Designing a minibinder against a Variovorax protein-tyrosine-phosphatase

Target sequence: MTSSHTTNVLFICNSNAARSLMVEALLNQLAGERFHAYSAGSTPAPDGQPDPRTLKVLQEGGIATEGLRSKSWGEFASASAPSMDLIVTLCDEAAGETCPVWPGRPATAHWSHPDPRALDAQRDPDVFVHAMYAIRRHIDLLVALPDARIEHLVLESEAARIGKS

Starting binder sequence: SAEEDFEEFLEQLKDMDDEEQFELALEFIEESDLLSEFEDMDDEEKRNEAQFLASLARSSLNQ

Co-folded model of the target and the binder:
């Protein structure tokens, strides 16, 4: 029988309108048996809508976009939220911000990627295509790790010596 | 095996500072052939991948 554990990973950037949505959509489609990917932002879009260019490049790449929305990281800090195994910050600003206290004390990692929206004031959609390819390479690293390595990260966050609160 | 290689990588990291851990992570990705396109990445992209792997490994060690 196969692995009994699917790793919950939350990807965070500021707006949750581009980068983190790309990661959520790509990881769920490419490795959804191993990962449940979520995304959120520190300052999400007021209307909850992804950047349309994000949706476009994903759709043109054959990646499902149903259900993607820009949402606050506070949704994942509540007691009723799914417990995350891993939190990944995608921009230096989010890595430096005061985060909520995450339920379950997940492992944390940082993955720097420039915001394609910041590069795009007068541009066509090629900037977003390039961002999607760069993010795909980040995902390939995570997917290349064996399930035992991912389980190791999760188990260490719950190690027997985790008496500090 | 890949699992044994990763466990050895984690063991080697235990006595290293942050810069040493980054360099080991960079070597691990390259030597383990984890990313088929790694050689085509520029230095900043390679750095970002190594930093991510090192950050994951540090999380594992510091628990």
């Amino acid at each position: 029988m196969t692995s009994s554990h699917t790793t919950n990973v939350l990807f965070i950037c500021n707006s949750n309108a581009a980068r983190s949505l790309m990661v959520e959509a790509l990881l769920n489609q490419l490795a959804g048996e191993r990962f449940h990917a979520y995304s959120a932002g520190s300052t999400p879009a007021p209307d909850g809508q992804p950047d349309p260019r994000t949706l476009k490049v994903l759709q043109e790449g054959g990646i499902a976009t149903e259900g993607l929305r820009s949402k606050s990281w506070g949704e994942f800090a509540s007691a009723s939220a799914p417990s995350m195994d891993l939190i990944v910050t995608l921009c230096d600003e989010a890595a430096g911000e005061t985060c909520p206290v995450w339920p379950g004390r997940p492992a944390t990692a940082h993955w720097s990627h420039p915001d394609p929206r910041a590069l795009d004031a007068q541009r066509d959609p090629d900037v977003f295509v390039h961002a999607m390819y760069a993010i795909r390479r980040h995902i390939d690293l995570l997917v290349a790790l064996p399930d035992a390595r991912i389980e190791h990260l999760v188990l260490e966050s719950e190690a027997a010596r985790i008496g500090k609160s | 095996s890949a699992e044994e290689d990763f466990e050895e990588f984690l063991e080697q990291l235990k006595d290293m500072d942050d810069e040493e851990q980054f360099e080991l992570a960079l070597e691990f990705i390259e030597e383990s052939d984890l990313l088929s396109e790694f050689e085509d990445m520029d230095d900043e992209e390679k750095r970002n991948e190594a930093q991510f792997l090192a950050s994951l490994a540090r999380s594992s060690l510091n628990q």

The target is a protein-tyrosine-phosphatase from Variovorax, or possibly one domain of it. The site comprises a largely helical stretch from Ala134 to Glu156, the strand from Ala107 to Trp111 with its flanking loops, and the strand residues Leu86 and Val88. The binder has 63 residues, so any higher residue number belongs to the target. All structures and binding outcomes here are predictions from a modeled interface, not measurements.

Each mutant is compared with the template, the best design up to that point. The first template is the starting binder, which has no reliably modeled position on the target.

1. The first mutant changes Phe6 to Leu, Phe28 to Leu and Glu49 to Asp, and is predicted to bind more weakly than the template. Each change shrinks a side chain in a different binder helix while keeping its hydrophobic or acidic character. Neither design docks convincingly, so contacts cannot explain the difference. The template stays.

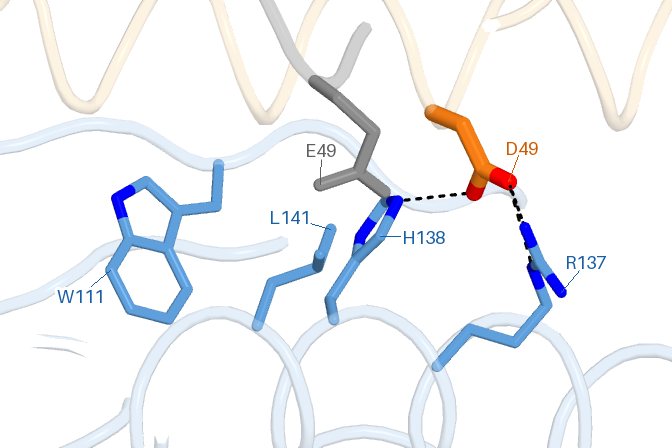
Glu49 to Asp near target Trp111, Arg137, His138 and Leu141, with the old side chain in gray, the new one in orange and target residues in blue. In every panel, a dashed line is a polar contact in that particular model; some don't hold up in repeat predictions, and the text doesn't count them.

2. The predicted effect of changing Asn48 to Asp and Ser60 to Ile is to strengthen binding. The binder now takes a definite position. In its third helix, Ile60 rests against target Leu153, while Asp48 only grazes Arg137 and His138. A hydrophobic side chain suits a leucine neighbor, and an acid may be drawn toward the arginine, but their contributions cannot be separated. This mutant becomes the template.

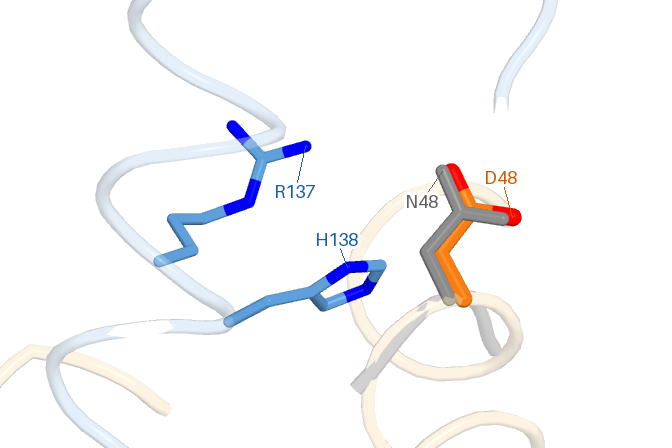
Asn48 to Asp beside target Arg137 and His138, with the old binder superimposed on the new pose.

3. Bearing Glu3 to Arg, Phe6 to Tyr and Glu49 to Met, the binder is expected to bind less strongly, and its placement becomes uncertain. In the template's first helix, Glu3 touches target Pro146, and Phe6 lies against Leu145, Pro146 and Arg149. Glu49 forms a salt bridge with Arg137 and a hydrogen bond to the His138 backbone. Methionine cannot supply that charge pairing, a plausible cause, although the reversed charge at position 3 or the added hydroxyl at position 6 could also matter. The changes are dropped.

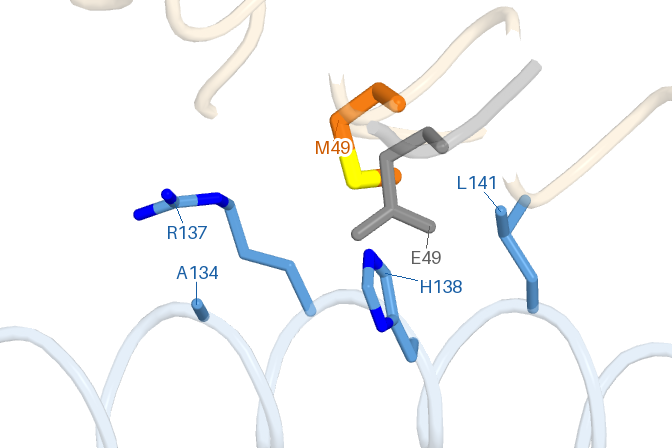
Glu49 to Met, shown with target Ala134, Arg137, His138 and Leu141.

4. In the mutant with Phe6 to Gly and Phe52 to Ile, the predicted interaction is greatly weakened, and no reliable docking remains. The template's Phe52, in the third helix, sits among target Trp111, His138, Leu141 and Leu142, surroundings well suited to an aromatic ring. Isoleucine probably fills this space less well. Glycine, meanwhile, removes the side chain that covers Leu145 and Pro146 and tends to destabilize helices. Both phenylalanines are retained.

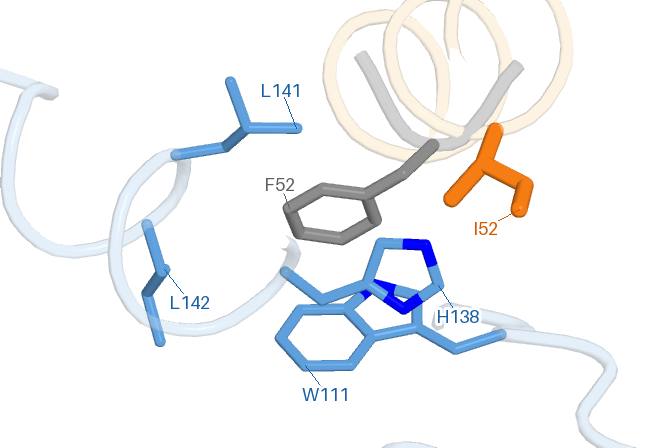
Phe52 to Ile among target Trp111, His138, Leu141 and Leu142.

5. The next mutant changes Met41 to Glu and Phe52 to Trp. It is predicted to bind far more weakly than the template and has no dependable position. Met41, in a binder loop, lies against target Arg137, whose hydrocarbon stem may prefer a nonpolar neighbor. Tryptophan may be too bulky for the space that Phe52 occupies. Either change could be responsible, and neither is kept.

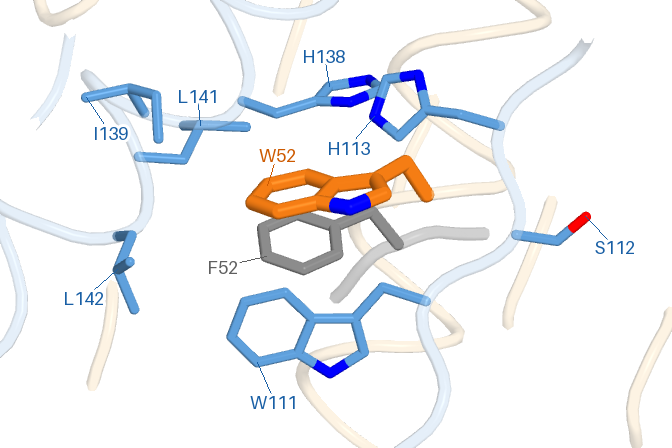
Phe52 to Trp, with nearby target residues including Trp111, His138, Leu141 and Leu142.

6. What Met41 to Leu does on its own is weaken predicted binding. Leucine touches target Arg137 just as methionine does. Nearby, binder Phe38 gains contact with Leu141 while Leu34 loses it. This suggests a rearranged loop, but does not clearly explain the decline. The template is unchanged.

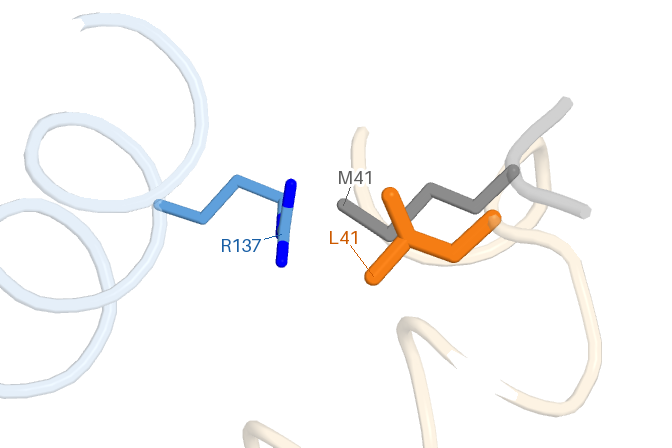
Met41 to Leu next to target Arg137.

7. Bearing Glu7 to Lys, Asp48 to Glu and Leu56 to Tyr, the binder is predicted to bind much less strongly, with no settled placement. The template's Glu7 forms a salt bridge with target Arg149, which lysine would repel. Leu56 rests on Leu145, where a larger, more polar tyrosine may fit poorly. Asp48 makes little contact, and its replacement keeps the charge. The first and last changes are thus the likelier causes, and all three are discarded.

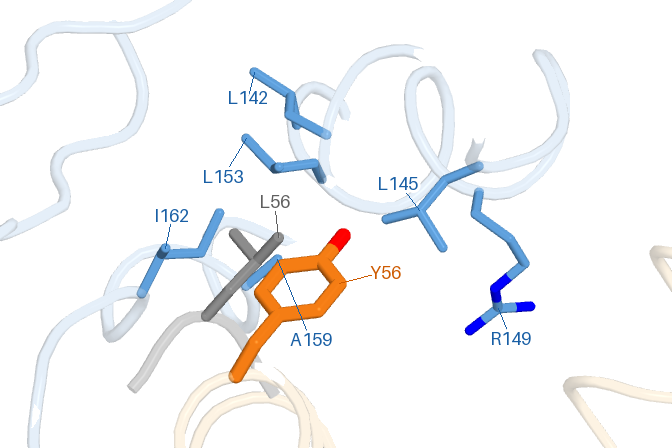
Leu56 to Tyr, with surrounding target residues including Leu142, Leu145, Arg149 and Leu153.

8. In the mutant with Glu7 to Lys, Glu45 to Arg and Gln63 to Met, the modeled interaction is weakened. Lys7 gives up the salt bridge to target Arg149 and only brushes Glu156. Arg45 puts a positive charge beside Arg137, where Glu45 offers a complementary one, and binder Glu49 loses its bridge to that arginine too. At the binder's tip, Met63 still touches Ala107 but trades Glu156 for Val154. Lost charge pairing is the most plausible explanation, and the template stands.

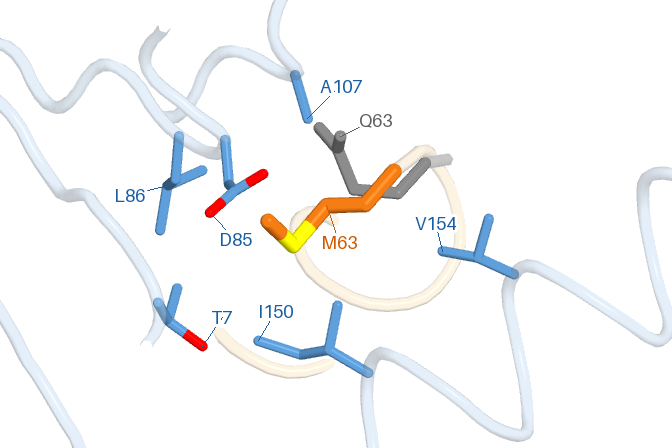
Gln63 to Met near target residues including Leu86, Ala107 and Val154, with the old binder superimposed on the new pose.

9. This mutant changes Ser59 to Ala and is predicted to bind more strongly than the template. Ser59, in the third helix, touches target Ala109 and hydrogen-bonds to the Thr108 backbone. Alanine keeps the contact but loses the bond, and neighboring Ile60 now reaches Arg149. Alanine favors helices and matches the nonpolar Ala109, which may outweigh the lost bond. The change is carried forward.

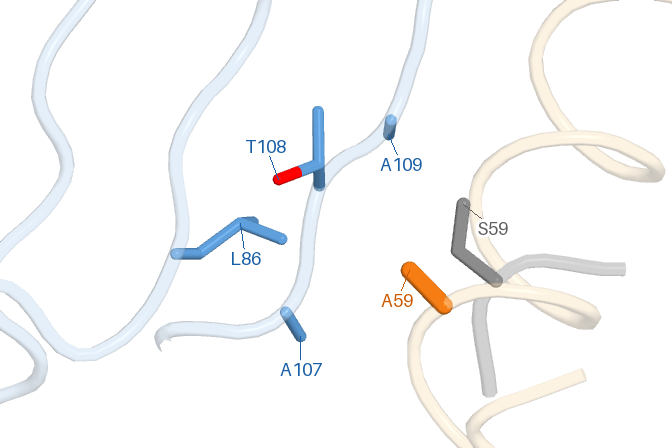
Ser59 to Ala, shown with target Leu86, Ala107, Thr108 and Ala109.

10. Together, Glu37 to Asp and Leu53 to Phe strengthen predicted binding. Loop residue Glu37 has no lasting target contact, whereas the shorter Asp37 forms a salt bridge with Arg137. In the third helix, Leu53 touches Leu145, whereas Phe53 lies on Leu141. Binder Leu35 shifts from Asp140 to Arg137, Glu49 reaches Leu141, and Ile60 reaches Leu145. Glu45 stops lying against Arg137, and Glu49 loses its backbone hydrogen bond to His138. The new charge pair and the added cover on the target's leucines may both help. This mutant becomes the template.

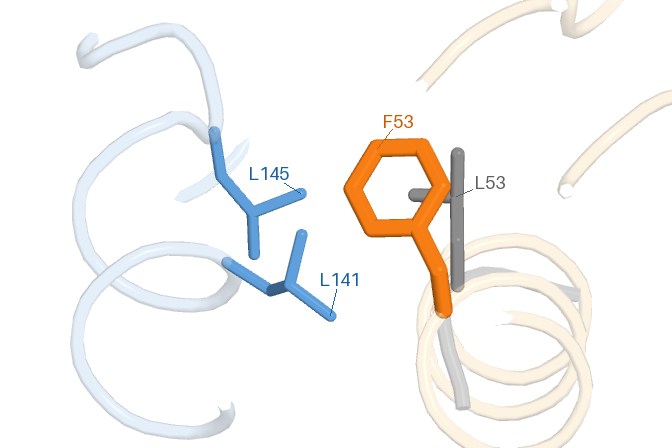
Leu53 to Phe beside target Leu141 and Leu145.

11. Bearing Glu45 to Ala, the binder is expected to hold the target less strongly. Glu45, in the third helix, forms a salt bridge with target Arg137, which the short, neutral alanine scarcely reaches. Since nothing else is changed, this is good evidence that an acid helps here even with Asp37 present. Glu45 stays.

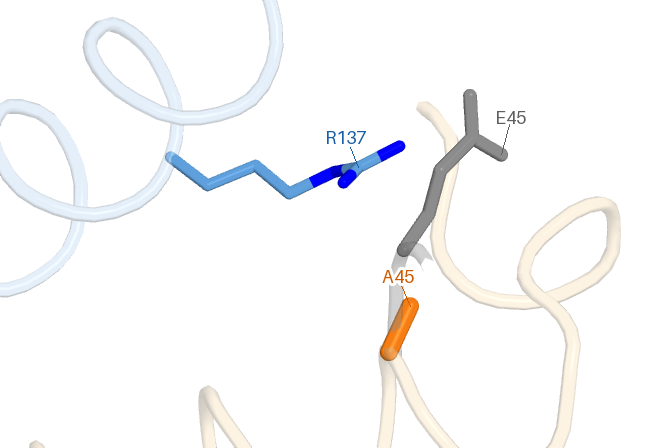
Glu45 to Ala near target Arg137.

12. In the mutant with Leu10 to Ile and Leu35 to Asn, the predicted interaction is sharply weakened, and the binder no longer docks reliably. The template's Leu10, in the first helix, touches target Arg149, and its loop residue Leu35 lies against Arg137 and Leu141. Polar asparagine is a poor substitute on that hydrophobic surface, though the branching of isoleucine could also disturb the first helix. Both leucines remain.

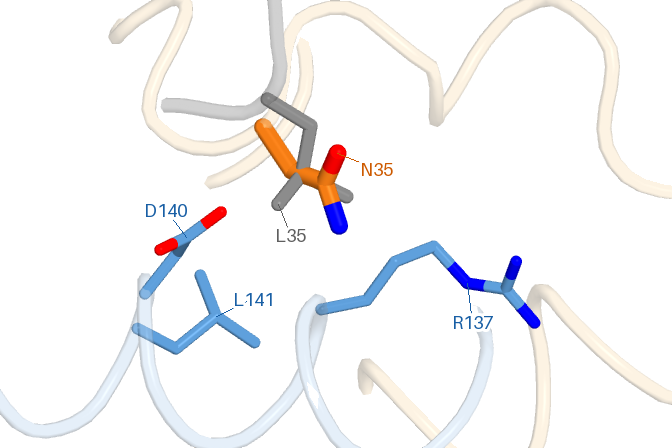
Leu35 to Asn, shown with target Arg137, Asp140 and Leu141.

13. This mutant changes Ala2 to Glu, Ser32 to Gln and Met41 to Leu, and is predicted to bind more strongly than the template. Positions 2 and 32 make no persistent target contact before or after, and position 41 stays against Arg137. Binder Asp37 now also lies against that arginine and Glu49 gains a salt bridge to it, while Leu10 draws back from Arg149. Better organization around Arg137 may explain the gain. Because Met41 to Leu alone is unfavorable in mutant 6, its effect may depend on context, or the other changes may offset it. All three are carried forward.

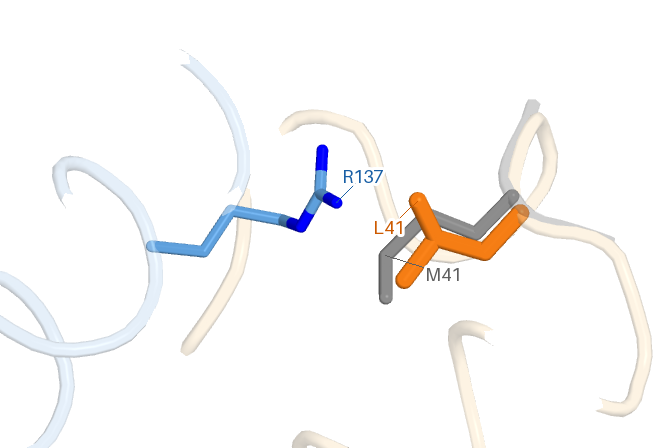
Met41 to Leu alongside target Arg137.

14. The computed effect of Leu10 to Ser is to weaken binding. Leu10 only grazes target Arg149, and serine makes no lasting contact. Farther away, binder Ser55 loses its packing against Ala109 and His110. The leucine may therefore help hold the binder's helices in position, a role that its slight target contact would not reveal. It is retained.

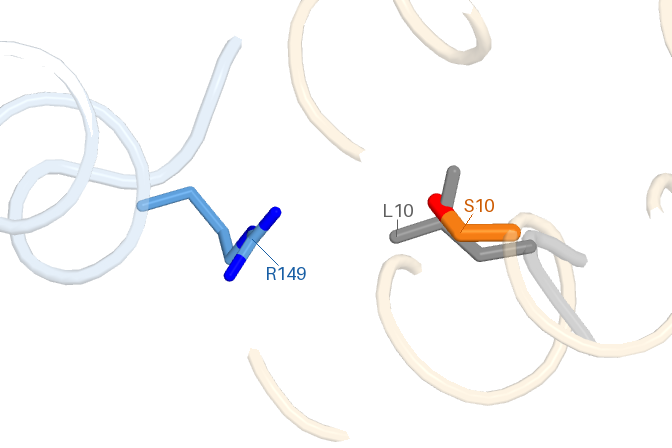
Leu10 to Ser near target Arg149.

15. Bearing Leu41 to Glu and Glu49 to Lys, the binder is predicted to bind far less strongly and loses its defined position. The template's Glu49 lies against target Arg137 and Leu141, pairs with the arginine's charge and hydrogen-bonds to His138. Lysine would turn that attraction into repulsion. Glutamate at position 41 also appears in the much poorer mutant 5, so it may share the responsibility. Neither change is kept.

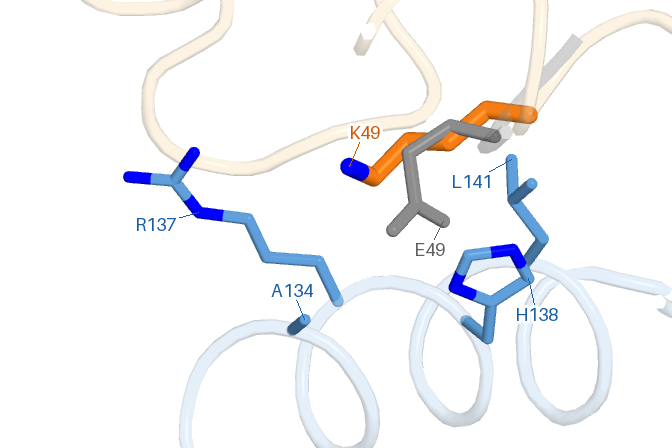
Glu49 to Lys among target Ala134, Arg137, His138 and Leu141.

16. In the Glu31 to Lys mutant, the predicted interaction is essentially preserved. Neither side chain at this position in the second helix holds a target contact, which probably explains why the charge reversal is tolerated. Binder Leu10 regains its packing against Arg149 without evident benefit. The template stays.

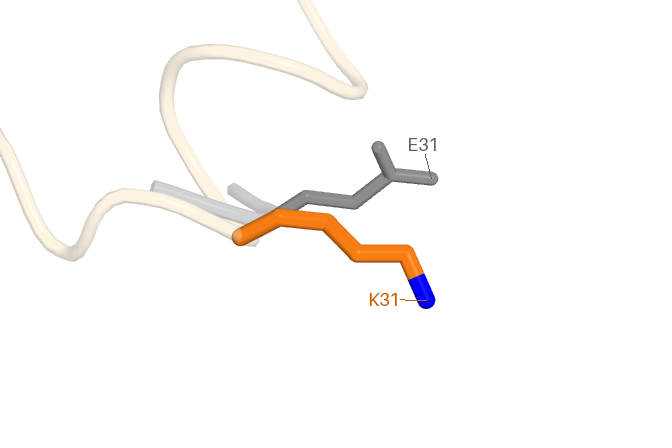
Glu31 to Lys, with no target residue close enough to be drawn.

The best design overall is mutant 13, which combines its own changes with those of mutants 2, 9 and 10. It has a confidently modeled interface and is predicted to bind far better than the starting binder.

Final binder sequence: SEEEDFEEFLEQLKDMDDEEQFELALEFIEEQDLLSDFEDLDDEEKRDEAQFFASLARAILNQ

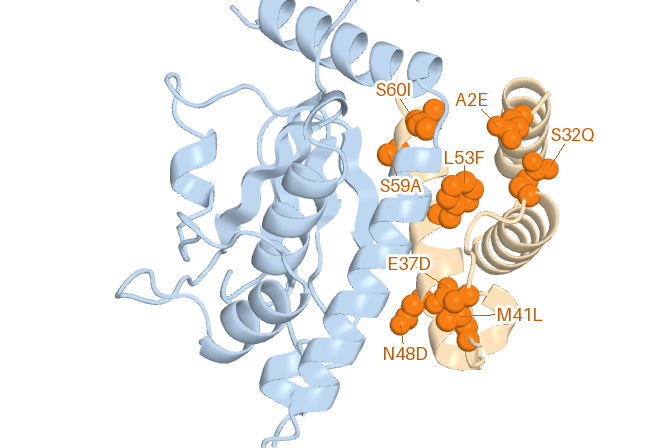
The final complex, with the target in pale blue, the binder in pale orange and side chains that differ from the start as orange spheres.

The predictions favor a hydrophobic binder face over target Leu141, Leu142 and Leu145. Phe52 sits beside Trp111, His138 and Leu141, supported by Phe53, Leu56 and Ile60 in the same helix and by Phe6, Ile29, Leu34 and Leu35 elsewhere. Around this face, they favor acids that pair with the target's arginines: Asp37 and Glu49 with Arg137, and Glu7 with Arg149. Glu45 also fares better than alanine. Near the target strand, small side chains appear suitable, with Ser55 hydrogen-bonding to the His110 backbone and alanine preferred to serine at position 59.

The predictions disfavor serine in place of Leu10. They also argue against positive charges at binder positions 7, 45 and 49, polar replacements at 35, 41 and 56, and resizing Phe6 or Phe52, although these warnings come from combined changes and are less certain individually.